# Editing a minibinder against Peptidase M15

The surface this binder covers lies near the N-terminus of Peptidase M15 from Synergistaceae. It consists of a short strand, neighbouring loops and a little helix, with hydrophobic side chains set among polar ones. The binder is a 64-residue miniprotein that lays one of its own strands alongside the target's.

Target sequence, possibly a single domain of the protein: MRLNDFQITPNFNLREFQCPCCHAVVLHRRLAAAMQRLRGLCACPLVVTSGYRCAPHNAAVGGAANSFHRRGLAADVAVPAGSQSLFREMAKEAGFARTIAYPERSFVHLEVSDE

Starting binder: MRRTYRSKDGNIIITLADDYVNIVEISEDVIIAKVYPNVKYDLSIDTVKKLFTGVEFELIKEEQ

Predicted structure:
Amino acid sequence: MRLNDFQITPNFNLREFQCPCCHAVVLHRRLAAAMQRLRGLCACPLVVTSGYRCAPHNAAVGGAANSFHRRGLAADVAVPAGSQSLFREMAKEAGFARTIAYPERSFVHLEVSDE
Amino acid sequence: MRRTYRSKDGNIIITLADDYVNIVEISEDVIIAKVYPNVKYDLSIDTVKKLFTGVEFELIKEEQ
Repeated sequence: MRLNDFQITPNFNLREFQCPCCHAVVLHRRLAAAMQRLRGLCACPLVVTSGYRCAPHNAAVGGAANSFHRRGLAADVAVPAGSQSLFREMAKEAGFARTIAYPERSFVHLEVSDE
Repeated sequence: MRRTYRSKDGNIIITLADDYVNIVEISEDVIIAKVYPNVKYDLSIDTVKKLFTGVEFELIKEEQ
């Protein structure tokens, strides 16, 4: 079953942002555009490990009730711990309003502004 | 069998399969996709398009 198989930018497919529990997606176009800019700066494939989260899934993974993942404004990207500092600099250049490094879990959380 | 339809304005994509319906709605600011699983019988586009009164759809893909 291949759900949400729809290319939304040159390098990103809608399905990459779907909730793993229900396969629904909410994706703000500003997040998609910032991800595409970041892909360009990094010049390597980016692996989205978490995009949209439905309320049950967000609760199951320990996310805050008001998480930007619930609103389609956040994405987590797999980044080795040693590369996270440079990756976050590139994310700021790409227009992300907030980043959080998770070196022990090898990902970086990225948010675009809700305004 | 899967059939994918797109509205003539391009803003709605409907995929009809044997046991699910996938609907993608595209707006100026956001893309929203939903999946309706556990459909017990093959739905036609004529039935599903009733949710979108006045919108015309075209078949854009048919796959096994």

Every structure and every verdict on binding here is computed rather than measured. Each variant is made from the incumbent, the best design so far, and compared with it. Residues belong to the binder unless marked as the target's.

## 1. Ser27→Glu + Asp29→Tyr

Q: Loop residues Ser27 and Asp29 hydrogen-bond to target Arg29 through their backbones. Is this variant predicted to bind worse?

A: Yes, worse, and the starting design remains the incumbent. Glu27 and Tyr29 keep those backbone bonds, so the contacts do not explain the decline.

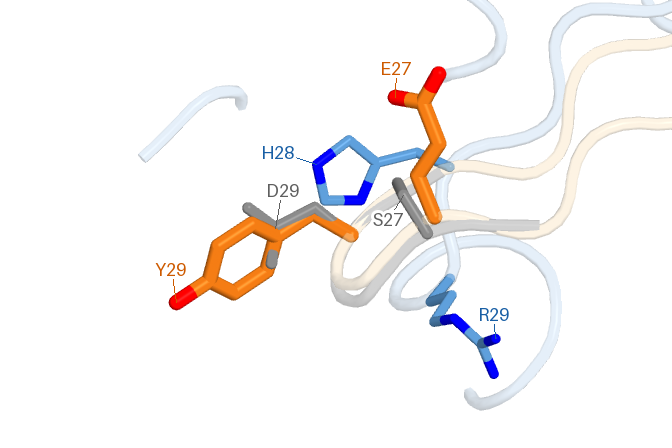
Ser27→Glu and Asp29→Tyr beside target His28 and Arg29, with old side chains gray, new ones orange and target residues blue. Only one of the repeated predictions is pictured each time, with dashes for its possible hydrogen bonds; the discussion ignores those that don't recur across predictions.

## 2. Asn22→His + Ile26→Tyr

Q: On strand 3, Asn22 touches target Leu3 and hydrogen-bonds to target Asn4, including its backbone, while Ile26 rests against target Phe6. Which way does predicted binding move?

A: Downward. His22 still bonds to target Asn4 but misses its backbone, and Tyr26 only grazes target Phe6 and Arg29. Tyr20, Val24 and Val35 also lose contacts, suggesting that one or both bulky rings unsettle the wider fit.

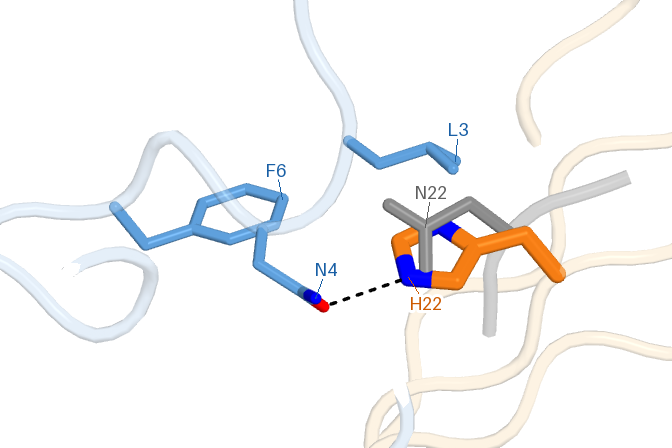
Asn22→His with target Leu3, Asn4 and Phe6.

## 3. Val30→Thr + Ile31→Val

Q: On strand 4, Val30 leans on target His28. Ile31 contacts target Ile8 and Leu14 and pairs its backbone with target Leu27. Are these edits tolerated without loss of predicted affinity?

A: No, modelled affinity falls. Thr30 merely brushes the target, and the shorter Val31 keeps target Leu14 and the backbone pairing but loses target Ile8. Each edit removes nonpolar surface, so either could be responsible.

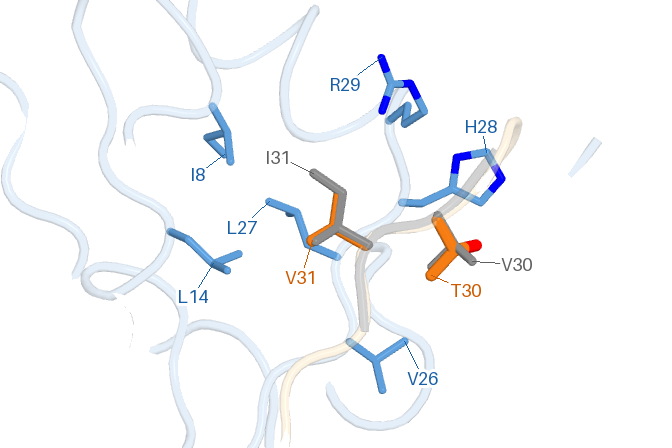
Val30→Thr and Ile31→Val with target Ile8, Leu14 and Val26 through Arg29.

## 4. Arg2→Met + Ile31→Leu

Q: Arg2, on strand 1, only skims target Met1 and Arg2, while Ile31 sits against target Ile8 and Leu14. Would the model count this pair as affinity-maturing?

A: No, it erodes predicted affinity. Met2 finds no lasting partner, Leu31 loses target Ile8, and Val30 slips off target His28. Leucine matches isoleucine in size but branches differently, so shape may matter, though the arginine edit could contribute too.

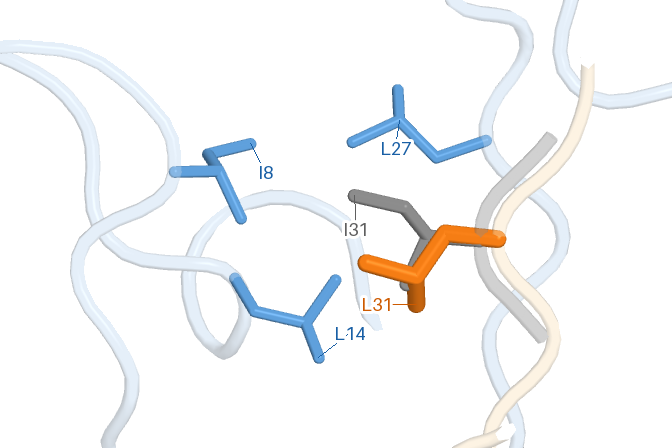
Ile31→Leu with target Ile8, Leu14 and Leu27.

## 5. Val24→Leu + Ile32→Arg

Q: Val24, on strand 3, touches target Leu14, and Ile32, on strand 4, hardly reaches target Val25. Is predicted binding impaired by these edits?

A: No, it is preserved, and the incumbent stays. Leu24 adds target Phe6 and Arg32 lies against target Val26. Gains and losses may cancel, since Ser27 gives up its bond to target Arg29 and Ile31 loses target Ile8. That last contact therefore seems dispensable, at least here.

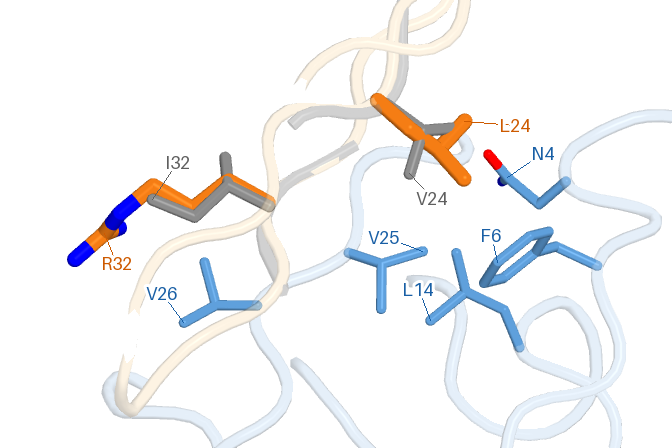
Val24→Leu and Ile32→Arg with target Phe6, Leu14, Val25 and Val26.

## 6. Tyr5→Phe + Val21→Leu

Q: Neither Tyr5, on strand 1, nor Val21, on strand 3, has a lasting contact with the target. Is this variant expected to bind worse?

A: No, better, and it becomes the incumbent, carrying both edits forward. Neither new residue engages the target, and Asn22 even loses its contact with target Leu3. Better packing within the binder is conceivable, but the interface offers no explanation.

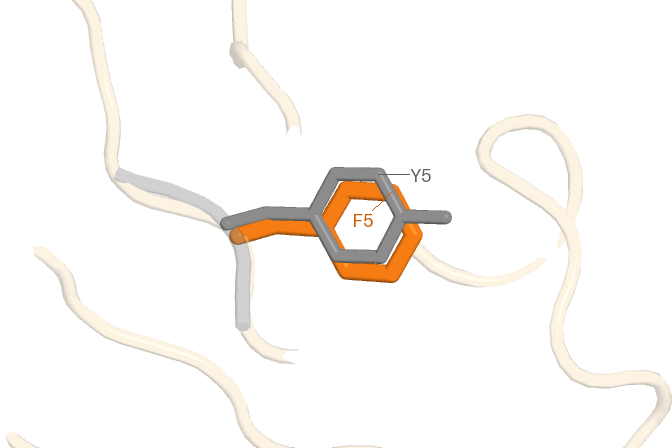
Tyr5→Phe, with no target residue close enough to draw.

## 7. Glu28→Tyr + Ala33→Glu

Q: Loop residue Glu28 grazes target Arg29. Ala33, on strand 4, nestles against target Val25 and pairs with its backbone. In which direction does modelled binding change?

A: Sharply downward. The binder can no longer be placed reliably, so its new contacts are unknown. A plausible cause is forcing a larger, charged side chain against a hydrophobic part of the strand pairing, although Tyr28 may share the blame.

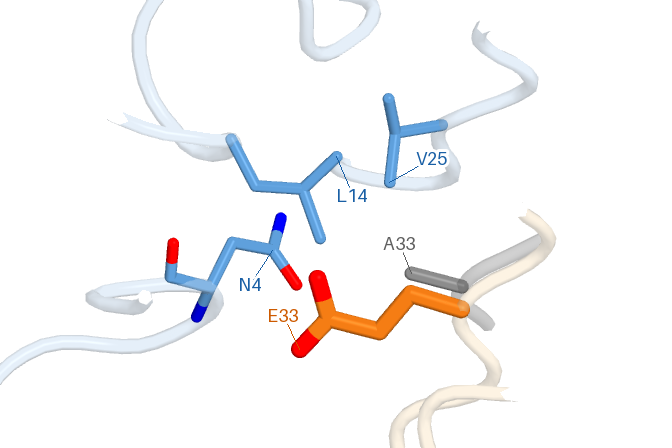
Ala33→Glu with target Asn4, Leu14 and Val25.

## 8. Asp18→Glu + Lys50→Gly

Q: Asp18, in a loop, and Lys50, in the helix, both lie off the interface. Are these edits tolerated in the prediction?

A: Yes, with computed affinity about unchanged, so the incumbent stays. Neither replacement engages the target. Glycine tends to destabilize helices, but no cost shows in this comparison.

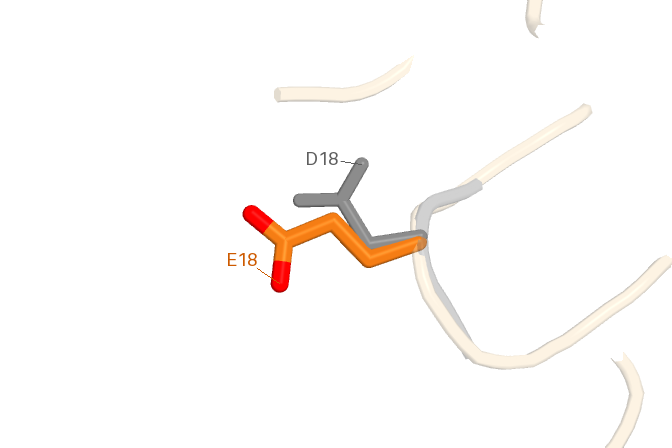
Asp18→Glu, with no target residue within drawing range.

## 9. Ile13→Leu + Val30→Ser

Q: Ile13, on strand 2, contacts target Phe6, and Val30 contacts target His28. Would this pair be expected to mature affinity?

A: No, predicted affinity declines. Leu13 retains target Phe6, whereas Ser30 makes only glancing contact with target His28 and its neighbours. This echoes Thr30 and suggests that the histidine ring prefers a nonpolar partner, though neither edit at position 30 is tested alone.

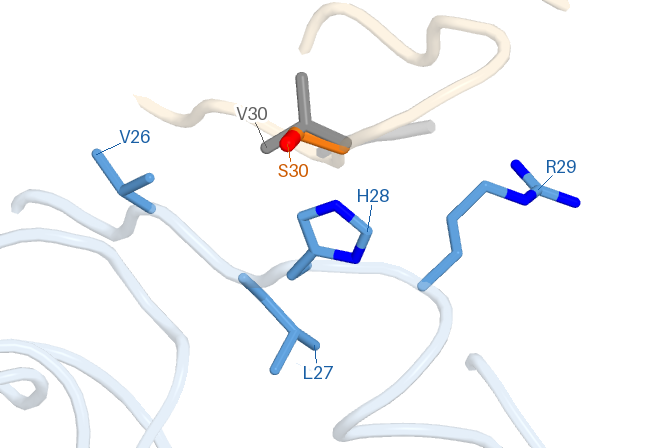
Val30→Ser with target Val26, Leu27, His28 and Arg29.

## 10. Asn22→Gln + Val35→Ala

Q: Asn22 hydrogen-bonds to target Asn4, backbone included, and Val35, on strand 4, touches target Leu3 and His23. Do these edits impair modelled binding?

A: Yes, severely. Like His22, the longer Gln22 keeps a bond to target Asn4 but misses its backbone. Ala35 keeps target Leu3 and loses target His23. Poorer hydrogen-bond geometry and thinner packing probably add up.

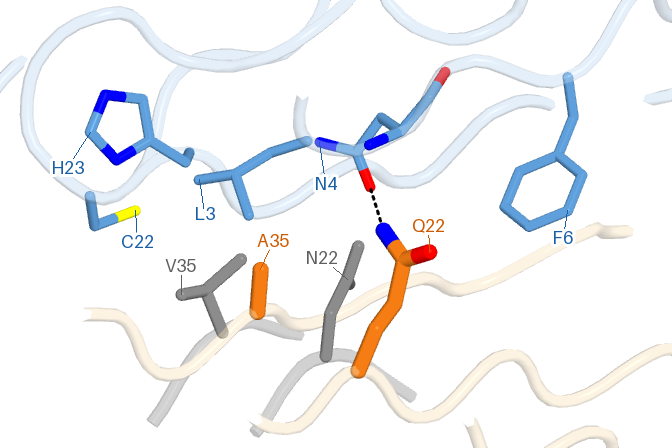
Asn22→Gln and Val35→Ala with target Leu3, Asn4 and His23.

## 11. Val24→Ile + Ile26→Leu

Q: In the current incumbent, Val24 touches target Phe6 and Leu14, while Ile26 only brushes target Arg29. Is this variant predicted to bind worse?

A: No, better, and it takes over as incumbent with both edits. Ile24 rests on target Leu14, Leu26 takes up target Phe6, and the Glu28 backbone gains a hydrogen bond to target Arg29. The pair seems to share out the hydrophobic patch more effectively, but neither edit can be credited separately.

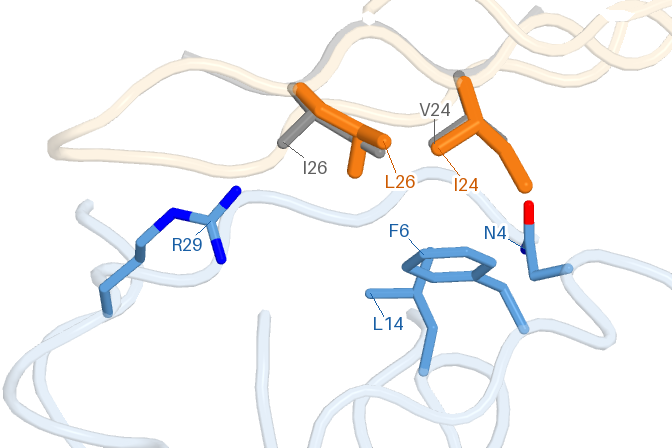
Val24→Ile and Ile26→Leu with target Phe6, Leu14 and Arg29.

## 12. Val39→Ile + Thr47→Met

Q: Val39, in a loop, and Thr47, in the helix, have no regular partner on the target. Which way do these edits shift predicted binding?

A: Neither way, and the incumbent stays. Both new side chains remain off the interface. A hydrogen bond that the incumbent's Arg2 makes to the backbone of target Arg2 disappears, apparently at little cost.

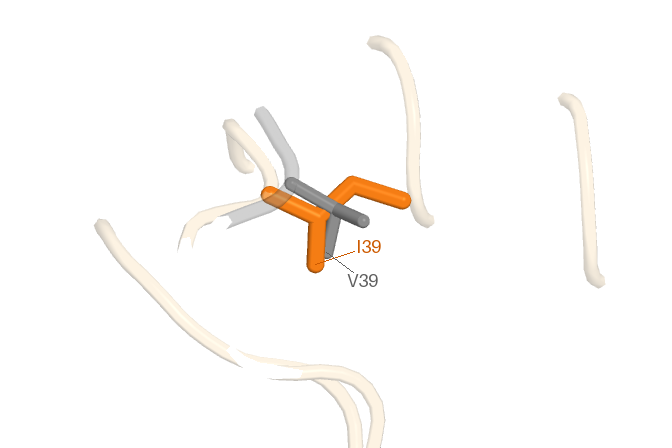
Val39→Ile, with no target residue near enough to show.

## 13. Glu28→Thr + Ala33→Leu

Q: Glu28 now bonds through its backbone to target Arg29, and Ala33 still sits against target Val25. Are these edits tolerated without loss of computed affinity?

A: No, the predicted loss is large. Leu33 keeps the strand pairing and adds target Asn4 and Leu14, but Thr28 loses its bond, Tyr20 leaves target Met1, and Asn22 lets go of the target Asn4 backbone. The leucine's added contacts may reflect crowding that displaces its neighbours.

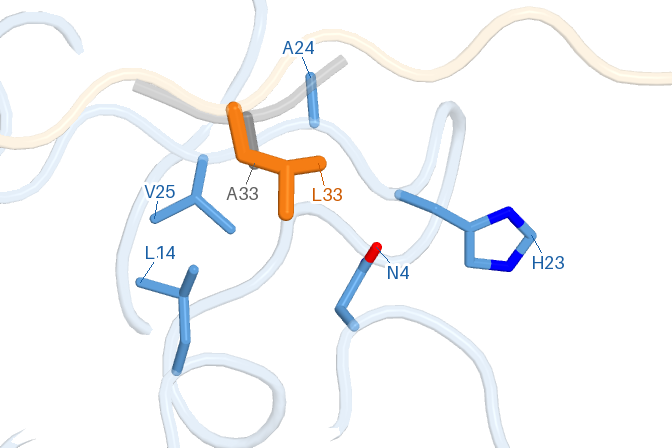
Ala33→Leu with target Asn4, Leu14 and Val25.

## 14. Pro37→Met + Glu58→Thr

Q: Pro37, on strand 4, and Glu58, on strand 5, do not consistently touch the target. Would the model call this pair affinity-maturing?

A: No, predicted affinity stays flat and the incumbent holds. Met37 reaches target Met1, Thr58 stays clear, and Arg2 drops its hydrogen bond. Extra contact with the target's probably mobile terminus seems to be worth little.

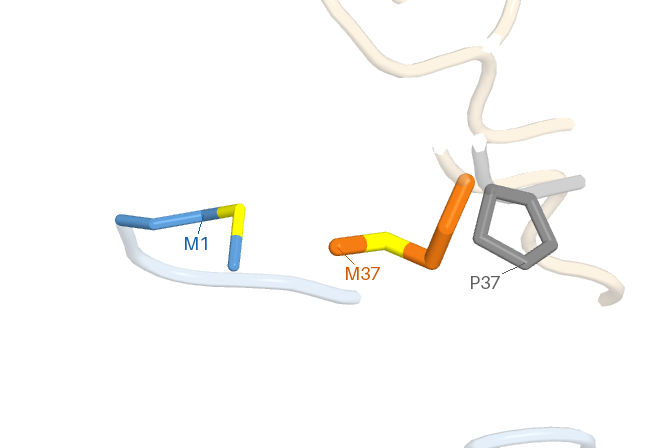
Pro37→Met beside target Met1.

## 15. Ile24→Asn + Glu28→Asp

Q: Ile24 lies against target Leu14, and the Glu28 backbone bonds to target Arg29. Is predicted binding impaired by this pair?

A: Yes, heavily. Asn24 hydrogen-bonds to target Asn4 and touches target Phe6, but leaves target Leu14. Asp28 loses its bond, and Leu26 comes off target Phe6. The new polar interaction probably cannot repay the lost hydrophobic packing.

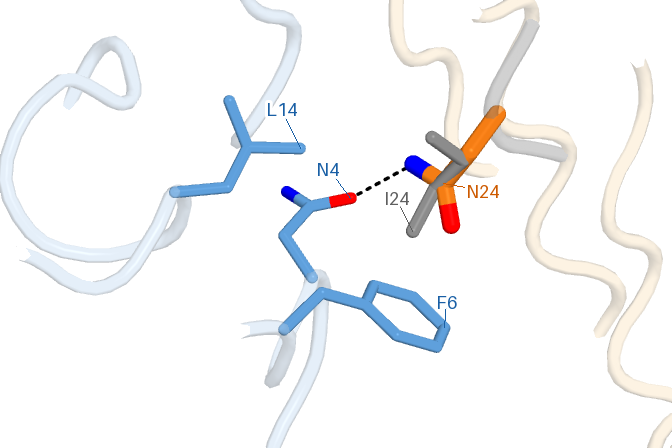
Ile24→Asn with target Asn4, Phe6 and Leu14.

## 16. Glu28→Asp + Ile31→Tyr

Q: Glu28 makes its backbone bond to target Arg29, and Ile31 now contacts target Ile8, Leu14 and Arg29. Is this variant expected to bind worse?

A: Yes, worse. Tyr31 keeps those partners and adds target Phe6 and Leu27, while Asp29 gains a salt bridge to target Arg29. However, Ser27 and Asp28 lose their bonds to that arginine, and Leu26 loses target Phe6. The ring may be too large, though Asp28 could also be responsible.

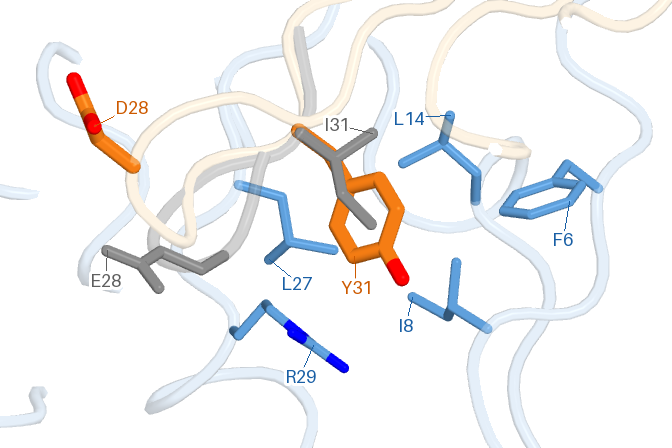
Ile31→Tyr and Glu28→Asp with target Phe6, Ile8, Leu14, Leu27 and Arg29.

## 17. Arg2→Glu + Ala33→Leu

Q: The binder's Arg2 bonds to the backbone of target Arg2, and Ala33 fits against target Val25. In which direction does predicted binding go?

A: Steeply downward, with no trustworthy placement of the binder. The charge reversal may contribute, but Arg2's bond vanishes harmlessly in other variants, whereas every enlargement of Ala33 accompanies a large drop. Lack of room at position 33 is the likelier cause.

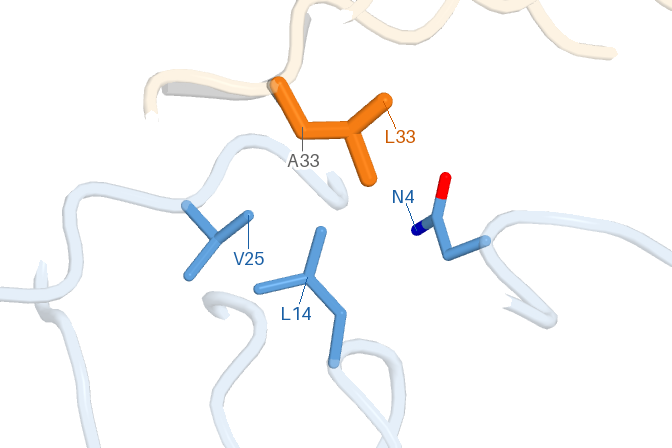
Ala33→Leu shown with target Asn4, Leu14 and Val25.

## 18. Ile24→His + Asp29→Tyr

Q: Ile24 contacts target Leu14, and Asp29 pairs its backbone with target Arg29. Are these edits tolerated without loss of modelled affinity?

A: No, predicted affinity falls steeply. Like Asn24, His24 gives up target Leu14 for a hydrogen bond to target Asn4, again suggesting that this site needs an aliphatic side chain. Tyr29 keeps the backbone pairing but may add to the cost, and Glu28 loses its bond to target Arg29.

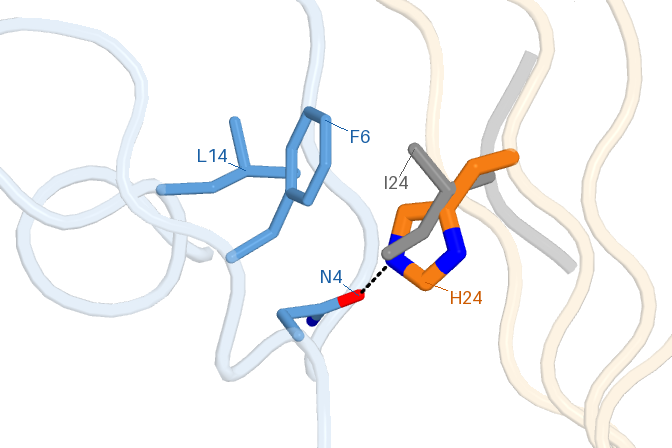
Ile24→His with target Asn4, Phe6 and Leu14.

## The final design

The best design is variant 11, which carries Tyr5→Phe + Val21→Leu + Val24→Ile + Ile26→Leu. Its interface is modelled with confidence, and it is predicted to bind far better than the starting design.

Final binder: MRRTFRSKDGNIIITLADDYLNIIELSEDVIIAKVYPNVKYDLSIDTVKKLFTGVEFELIKEEQ

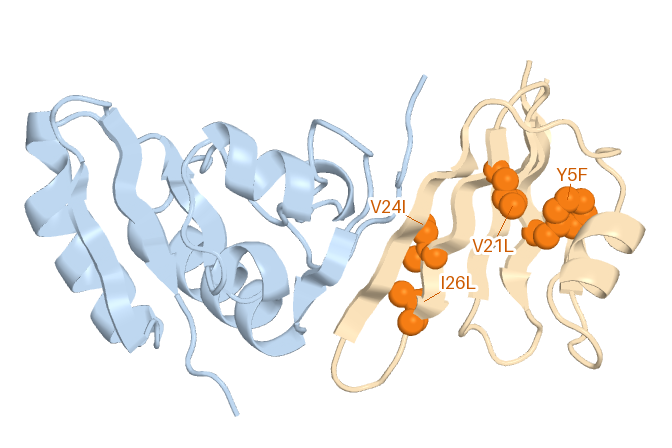
The whole final complex, with the target pale blue, the binder pale orange and side chains that differ from the start as orange spheres.

## What this target wants

Because the edits come in pairs, preferences at single positions are inferences. The predictions favor a paired strand, with the backbones of binder residues 29, 31 and 33 bonded to target Arg29, Leu27 and Val25. Position 33 appears to need the small side chain of alanine, and position 31 does best with isoleucine.

Around that strand, they favor medium-sized aliphatic side chains: Ile24 on target Leu14, Ile13 and Leu26 on target Phe6, Val30 on target His28, and Val35 on target Leu3 and His23. Tyr20 covers target Met1 and Leu3 but is never varied. Asn22 seems to have the length and shape to reach the backbone of target Asn4. The Ser27–Glu28–Asp29 loop beside target Arg29 is best left alone, while Phe5 and Leu21 are worth keeping for reasons the contacts do not reveal.

The predictions argue against bulk at 33, polar side chains at 24 or 30, longer ones at 22, and tyrosine at 26, 29 or 31. They also caution against chasing extra contacts, since a side chain can touch more of this target while the design as a whole is predicted to bind less well.